The target is a lactococcin 972 family bacteriocin from an unclassified Paenibacillus.

Target sequence: MRITKKVIKALAITAILGSIASSAYAANPFGVGGGWVEGEGYFTNASPDRGITARTVKLYPDSHEGYSEYSTTDSKLKRAVAKTVWPGMKHYSRAQLEWLWVREDSGRQWDVGRTEAKTNYGSFDLISKTYWGTEE

Starting minibinder sequence: QNEHLTPAERAIELRTELVRKVPPADIARLMSLLRQGRVAEAEAYMRSAPSIRDFPEPVRRGMMKQLLRRVRREQ

Backbone model:
Amino acid sequence: MRITKKVIKALAITAILGSIASSAYAANPFGVGGGWVEGEGYFTNASPDRGITARTVKLYPDSHEGYSEYSTTDSKLKRAVAKTVWPGMKHYSRAQLEWLWVREDSGRQWDVGRTEAKTNYGSFDLISKTYWGTEE
Amino acid sequence: QNEHLTPAERAIELRTELVRKVPPADIARLMSLLRQGRVAEAEAYMRSAPSIRDFPEPVRRGMMKQLLRRVRREQ
Repeated sequence: MRITKKVIKALAITAILGSIASSAYAANPFGVGGGWVEGEGYFTNASPDRGITARTVKLYPDSHEGYSEYSTTDSKLKRAVAKTVWPGMKHYSRAQLEWLWVREDSGRQWDVGRTEAKTNYGSFDLISKTYWGTEE
Repeated sequence: QNEHLTPAERAIELRTELVRKVPPADIARLMSLLRQGRVAEAEAYMRSAPSIRDFPEPVRRGMMKQLLRRVRREQ
């Protein structure tokens, strides 16, 4: 067995460049959101047929990337990383490590344009999850 | 702090609050059954165990999924 992280990232990047997958994420009626679950893929509640905002910004981000980042000093430790690019839109990224319950949580990292969220390191056995959204 | 959560985030918080209270012995028993391939017995245990039986069905299903995921990774 060889390097495993790059195969997962390549698949995630391809999914980001394509259209957002099914809207399985339970949505706030005023906000849009989505995420990624390690081993399951990307999801979003963004609907192409929702109304236009009062501004000329898109109703969904240009990209959202979720991945596991392994420790360079201990290969049994990792963190979840979320990165979202959404020009002109205030939004958050959030990252979590979970097994049975959430073990590490970045909280919501808010900004306009670009956001990044990282958990603390935890066991490599945990499931990495990421989220993005707005509060509208 | 949980000052403002979406419905999906609230569901995650609920699952976290419920499952954290499950005694370690119940988790160990479920893992033991699943490592032996006794999935139906693990499902029955989740429906009867006092610490778990009253969980909403989606929470029990999510628990089983994560327990099985770990067993599969152990091979």

All structures and binding outcomes here come from computed models of the complex, not from measurements.

## Candidate 1: G62E

With G62E, predicted binding is stronger than for the starting design. G62, in the binder's helix 4, has no lasting contact with the target. Glutamate reaches target K129 and forms a salt bridge, the likely source of the gain, although the binder also shifts and its H4 loses contact with target E135. This design becomes the current lead.

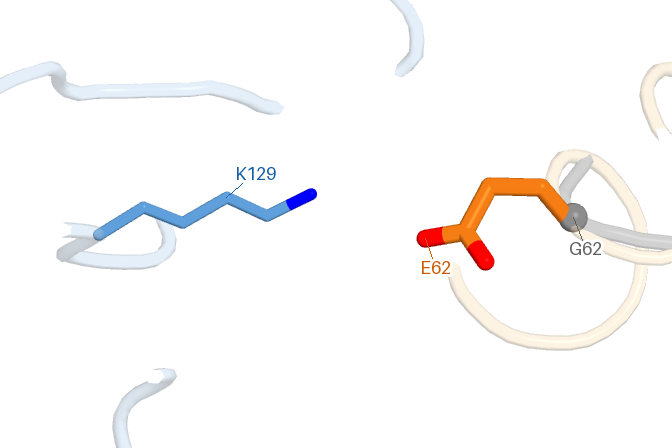
G62E beside target K129, with the old binder overlaid on the new pose; close-ups show the old side chain in gray, the new one in orange and target residues in blue. Each close-up shows one of several predicted models, with close polar atoms joined by dashes; the text follows the consensus of the predictions, so the two can differ.

## Candidate 2: R73A

R73A leaves predicted binding about the same and is not kept. In helix 4, R73 hydrogen-bonds to the backbone of target F124 but sits near the positive target K78. Alanine gives up both interactions as the pose shifts, so the lost bond and the relieved repulsion may cancel.

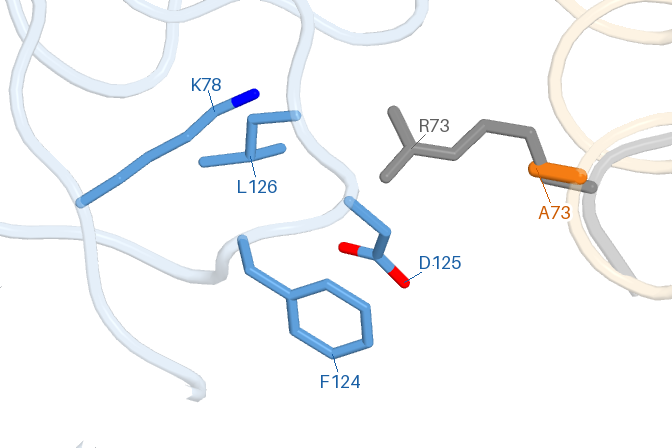
R73A with target K78, F124, D125 and L126.

## Candidate 3: V59L/R73I

V59L/R73I comes out behind the current lead in the prediction and is dropped. I73 rests against target F124 and D125 but cannot make arginine's hydrogen bond. Position 59, also in helix 4, has no regular target partner with either residue. The binder moves, and the loss cannot be assigned to one swap.

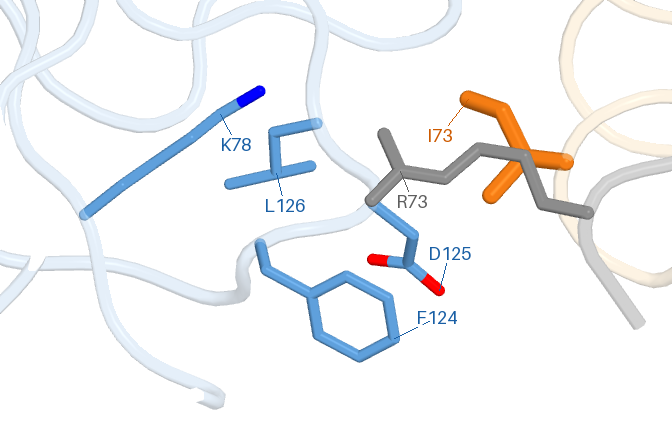
R73I with target K78, F124, D125 and L126.

## Candidate 4: L14V/R70Y

L14V/R70Y is computed to be unfavorable, so the current lead stands. Y70 in helix 4 lies against target W99, as arginine did, while position 14 in helix 1 stays out of the interface. The pose shifts, bringing binder E9 against target Y92 but breaking the salt bridge from binder R69 to target E38, which may explain the setback.

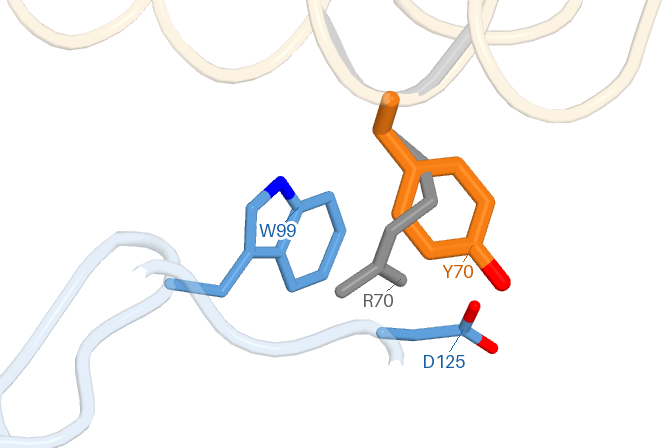
R70Y near target W99 and D125, with the old binder overlaid on the new pose.

## Candidate 5: R20L/K65L

Predicted binding is far weaker with R20L/K65L, and the pair is discarded. In the current lead, R20 in helix 1 leans on target W101, and K65 in helix 4 forms a salt bridge with target E40. Leucine offers no charge to attract an aromatic ring or an acid. Either loss could matter, but the variant cannot be placed reliably, so its contacts are unknown.

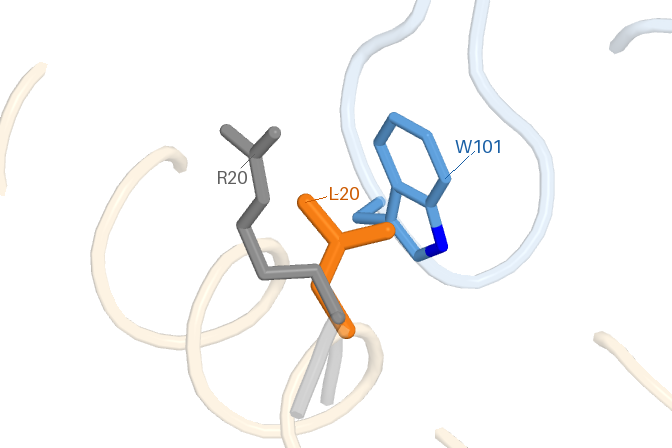
R20L near target W101, with the variant overlaid on the earlier pose.

## Candidate 6: Q66H

Q66H is predicted to destabilize the complex severely and is not kept. From helix 4, Q66 hydrogen-bonds to target E98 and the L100 backbone, bonds through its own backbone to target W99, and fits against target L100 and I127. The variant has no dependable binding pose. Histidine's rigid ring probably cannot match glutamine's reach and bonding geometry.

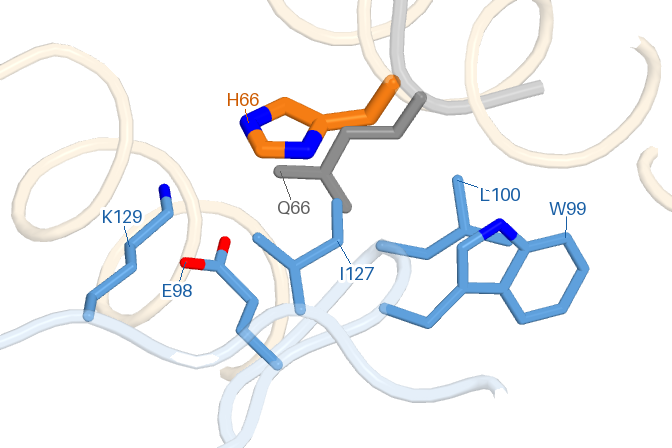
Q66H among target E98, W99, L100, I127 and K129, with the variant overlaid on the earlier pose.

## Candidate 7: L5I/M63Y

L5I/M63Y falls far behind in the prediction and is dropped. Binder loop residue L5 only grazes target R94 and R108, and M63 in helix 4 just brushes target L100. The variant's placement is uncertain, and such light contacts do not explain so large a loss.

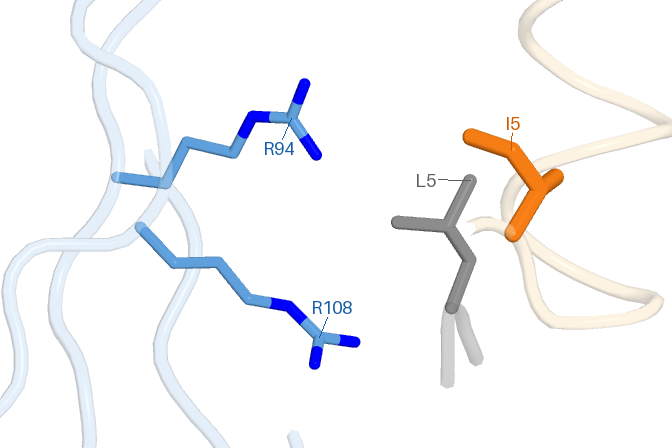
L5I near target R94 and R108, with the variant overlaid on the earlier pose.

## Candidate 8: I12L/R70W

I12L/R70W weakens predicted binding and is set aside. In helix 1, position 12 trades contact with target Y131 for E98 and V102. W70 keeps target W99 and adds D125, and binder E9 gains target Y92. Added contact is evidently no guarantee of improvement. Both candidates with an aromatic residue at 70 lose, but each carries a second swap.

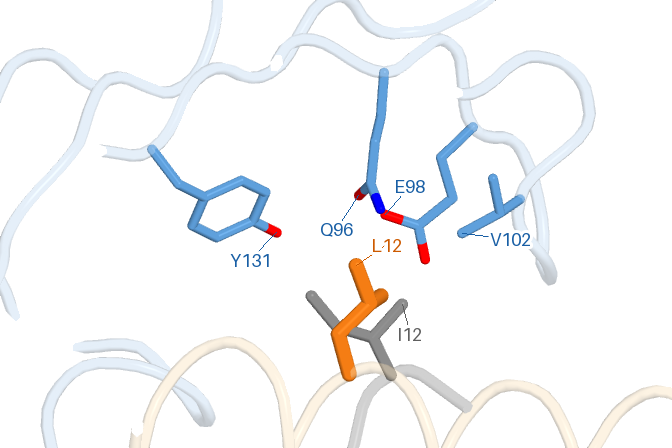
I12L with target Q96, E98, V102 and Y131.

## Candidate 9: E17P

E17P is computed to be highly unfavorable and is not retained. Binder E17 has no persistent target contact, yet the variant cannot be positioned with confidence. Proline lacks the backbone NH that a helix uses for hydrogen bonding, so it probably distorts helix 1 where T16 and R20 meet target W101.

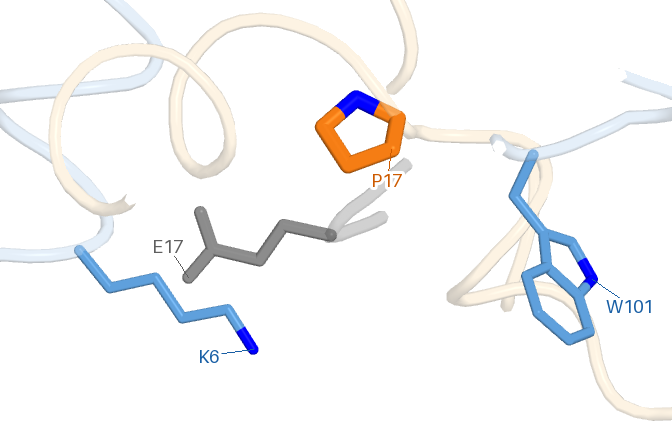
E17P with target K6 and W101, with the variant overlaid on the earlier pose.

## Candidate 10: Q1E/P56R

For Q1E/P56R, predicted binding is much weaker, and the current lead is unchanged. Both binder positions lie in loops with no consistent hold on the target, and the variant yields no trustworthy pose. The contacts leave this result unexplained.

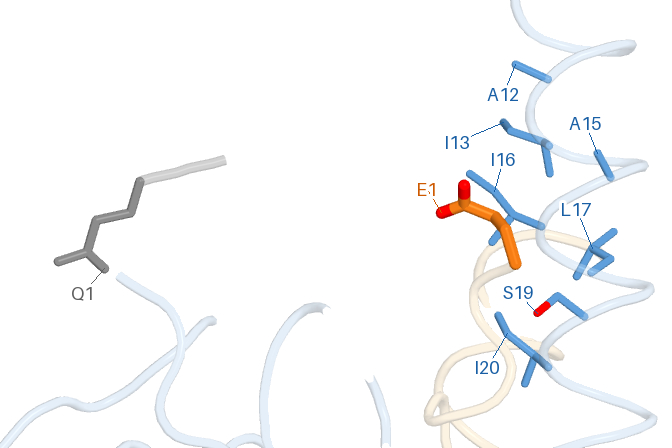
Q1E near target residues from A12 to I20, with the variant overlaid on the earlier pose.

## Candidate 11: A8V/I12A

A8V/I12A comes out far ahead in the prediction and becomes the current lead. Both swaps are in helix 1. V8 settles against target F43 and Y131, where A8 had no stable contact. I12 pressed on target Y131, whereas A12 only skims target Q96, E98, V102 and Y131. Binder E9 gains contact with target Y92 and Y131, though binder E62 now lies near the like-charged target E98. Less bulk at 12 may let the helix sit better on the target's strands, but this candidate does not separate the two swaps.

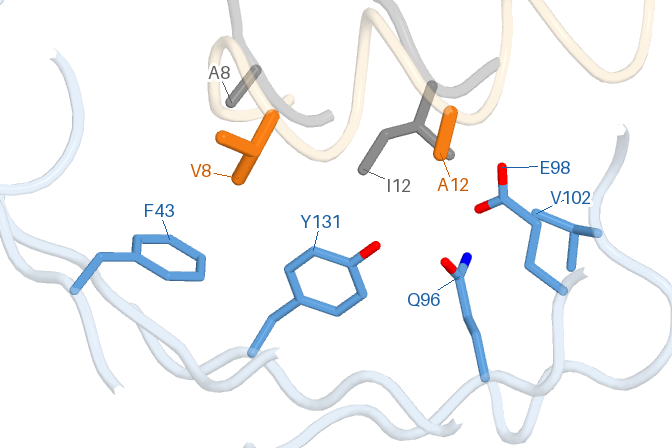
A8V/I12A with target F43, Q96, E98, V102 and Y131, with the old binder overlaid on the new pose.

## Candidate 12: V8A/D54N

V8A/D54N is predicted to stabilize the complex further and takes over as the current lead. The restored A8 still contacts target F43 and Y131, suggesting that the previous gain owes more to I12A than to valine. Loop position 54 loses its negative charge but remains outside the interface, while binder N2 picks up contact with target W110. Which swap helps is unresolved.

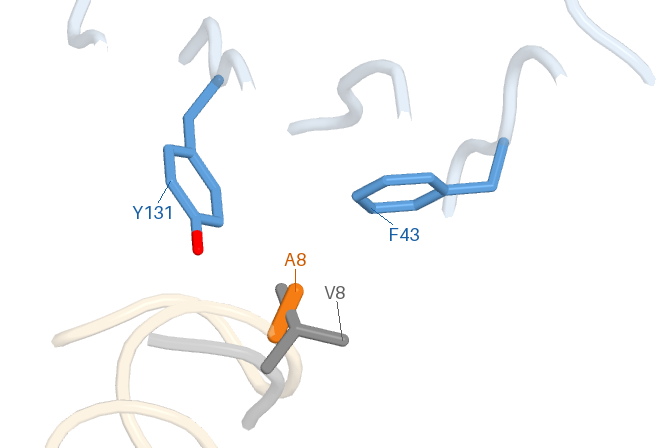
V8A with target F43 and Y131.

## Candidate 13: H4Y

H4Y is computed to be roughly neutral and is not adopted. This binder loop position hydrogen-bonds to target R108 through its backbone with either residue, which may be why the side chain makes little difference.

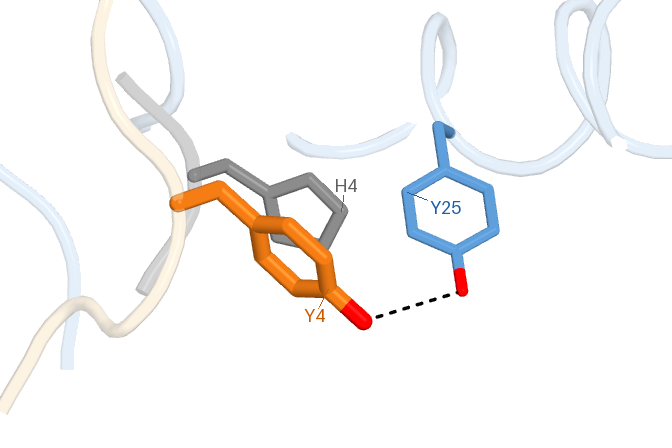
H4Y with target Y25.

## Candidate 14: L67F

L67F comes out about level in the prediction, so leucine stays. Both hydrophobic side chains lie against target W99 and L100 from helix 4. Binder I27 and M31 gain contact with target W99, and binder R73 with target D125, while binder N2 loses target W110. The site appears to tolerate a ring without rewarding it.

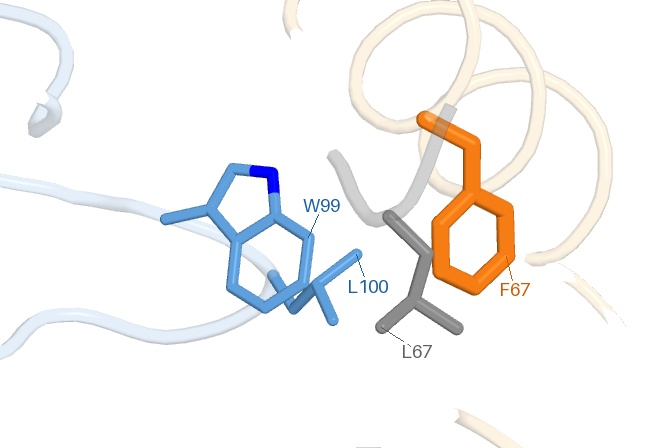
L67F with target W99 and L100.

## Candidate 15: H4N/R61E

Predicted binding is essentially unchanged by H4N/R61E, and neither swap is kept. N4 retains the backbone bond to target R108 and adds a hydrogen bond to the backbone of target E135. Binder L5 gains a backbone-to-backbone bond with target G31, but binder N2 leaves target W110, perhaps offsetting these additions. Position 61 in helix 4 has no regular target partner with either charge.

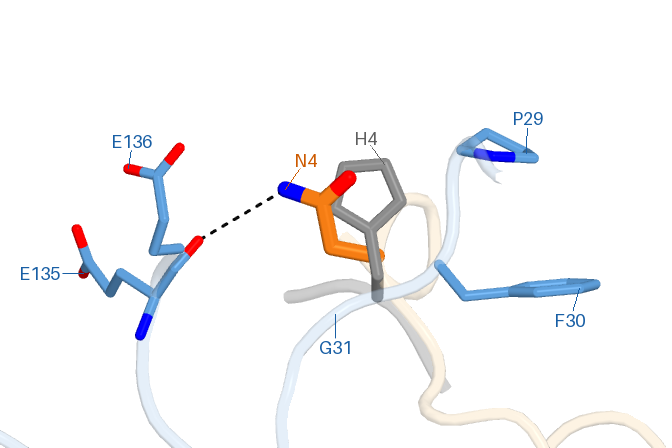
H4N with target P29, F30, G31, E135 and E136.

## Candidate 16: R15E/L67N

R15E/L67N is predicted to destabilize the complex greatly and is discarded. R15 in helix 1 forms a salt bridge with target E98, despite lying near target K129, whereas E15 engages neither. N67 trades hydrophobic contact with target W99 and L100 for a hydrogen bond to W99. Binder N2, V19 and Q66 also lose interactions with target W110, W101 and W99, respectively. New salt bridges from binder R69 and R70 to target E40 and D125 apparently fail to compensate. The charge reversal, the lost hydrophobic contact or both could be responsible.

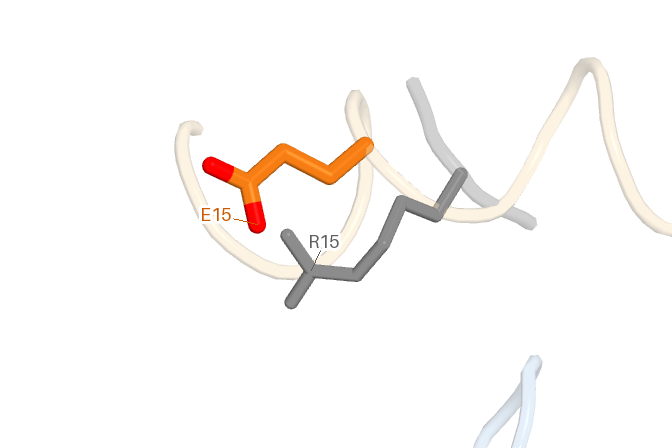
R15E with the old binder overlaid on the new pose and no target residue close enough to draw.

## The final design

The best design overall is candidate 12, which carries I12A/D54N/G62E relative to the start. Its predicted binding is far stronger than the starting design's, and its interface is modelled with confidence.

Final sequence: QNEHLTPAERAAELRTELVRKVPPADIARLMSLLRQGRVAEAEAYMRSAPSIRNFPEPVRREMMKQLLRRVRREQ

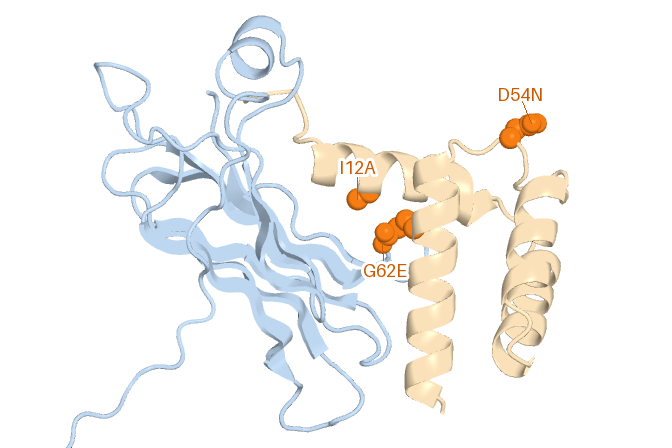
The final complex, with the target in pale blue, the binder in pale orange and the side chains that differ from the start as orange spheres.

## What the target wants from a binder

The predictions favor an interface carried mainly by helices 1 and 4. On helix 1, they favor small side chains facing the target's strands: alanine at 12, with alanine also sufficient at 8 against target F43 and Y131. In the best model, acidic E9 pairs with target R94 and R108, and basic R15 with target E98. Binder T16, V19 and R20 cover target L100 and W101.

On helix 4, they favor an acid at 62 for target K129, glutamine at 66 for its hydrogen bonds, and leucine or phenylalanine at 67 against target W99 and L100. Basic residues at 65 and 69 complement target E40 and E38. Binder position 4 tolerates different side chains, and 73 accepts alanine.

The predictions argue against proline at 17 and histidine at 66. Less certainly, because these swaps come in pairs, they disfavor bulk at 12, an acid at 15, leucines at 20 and 65, a polar residue at 67 and aromatics at 70.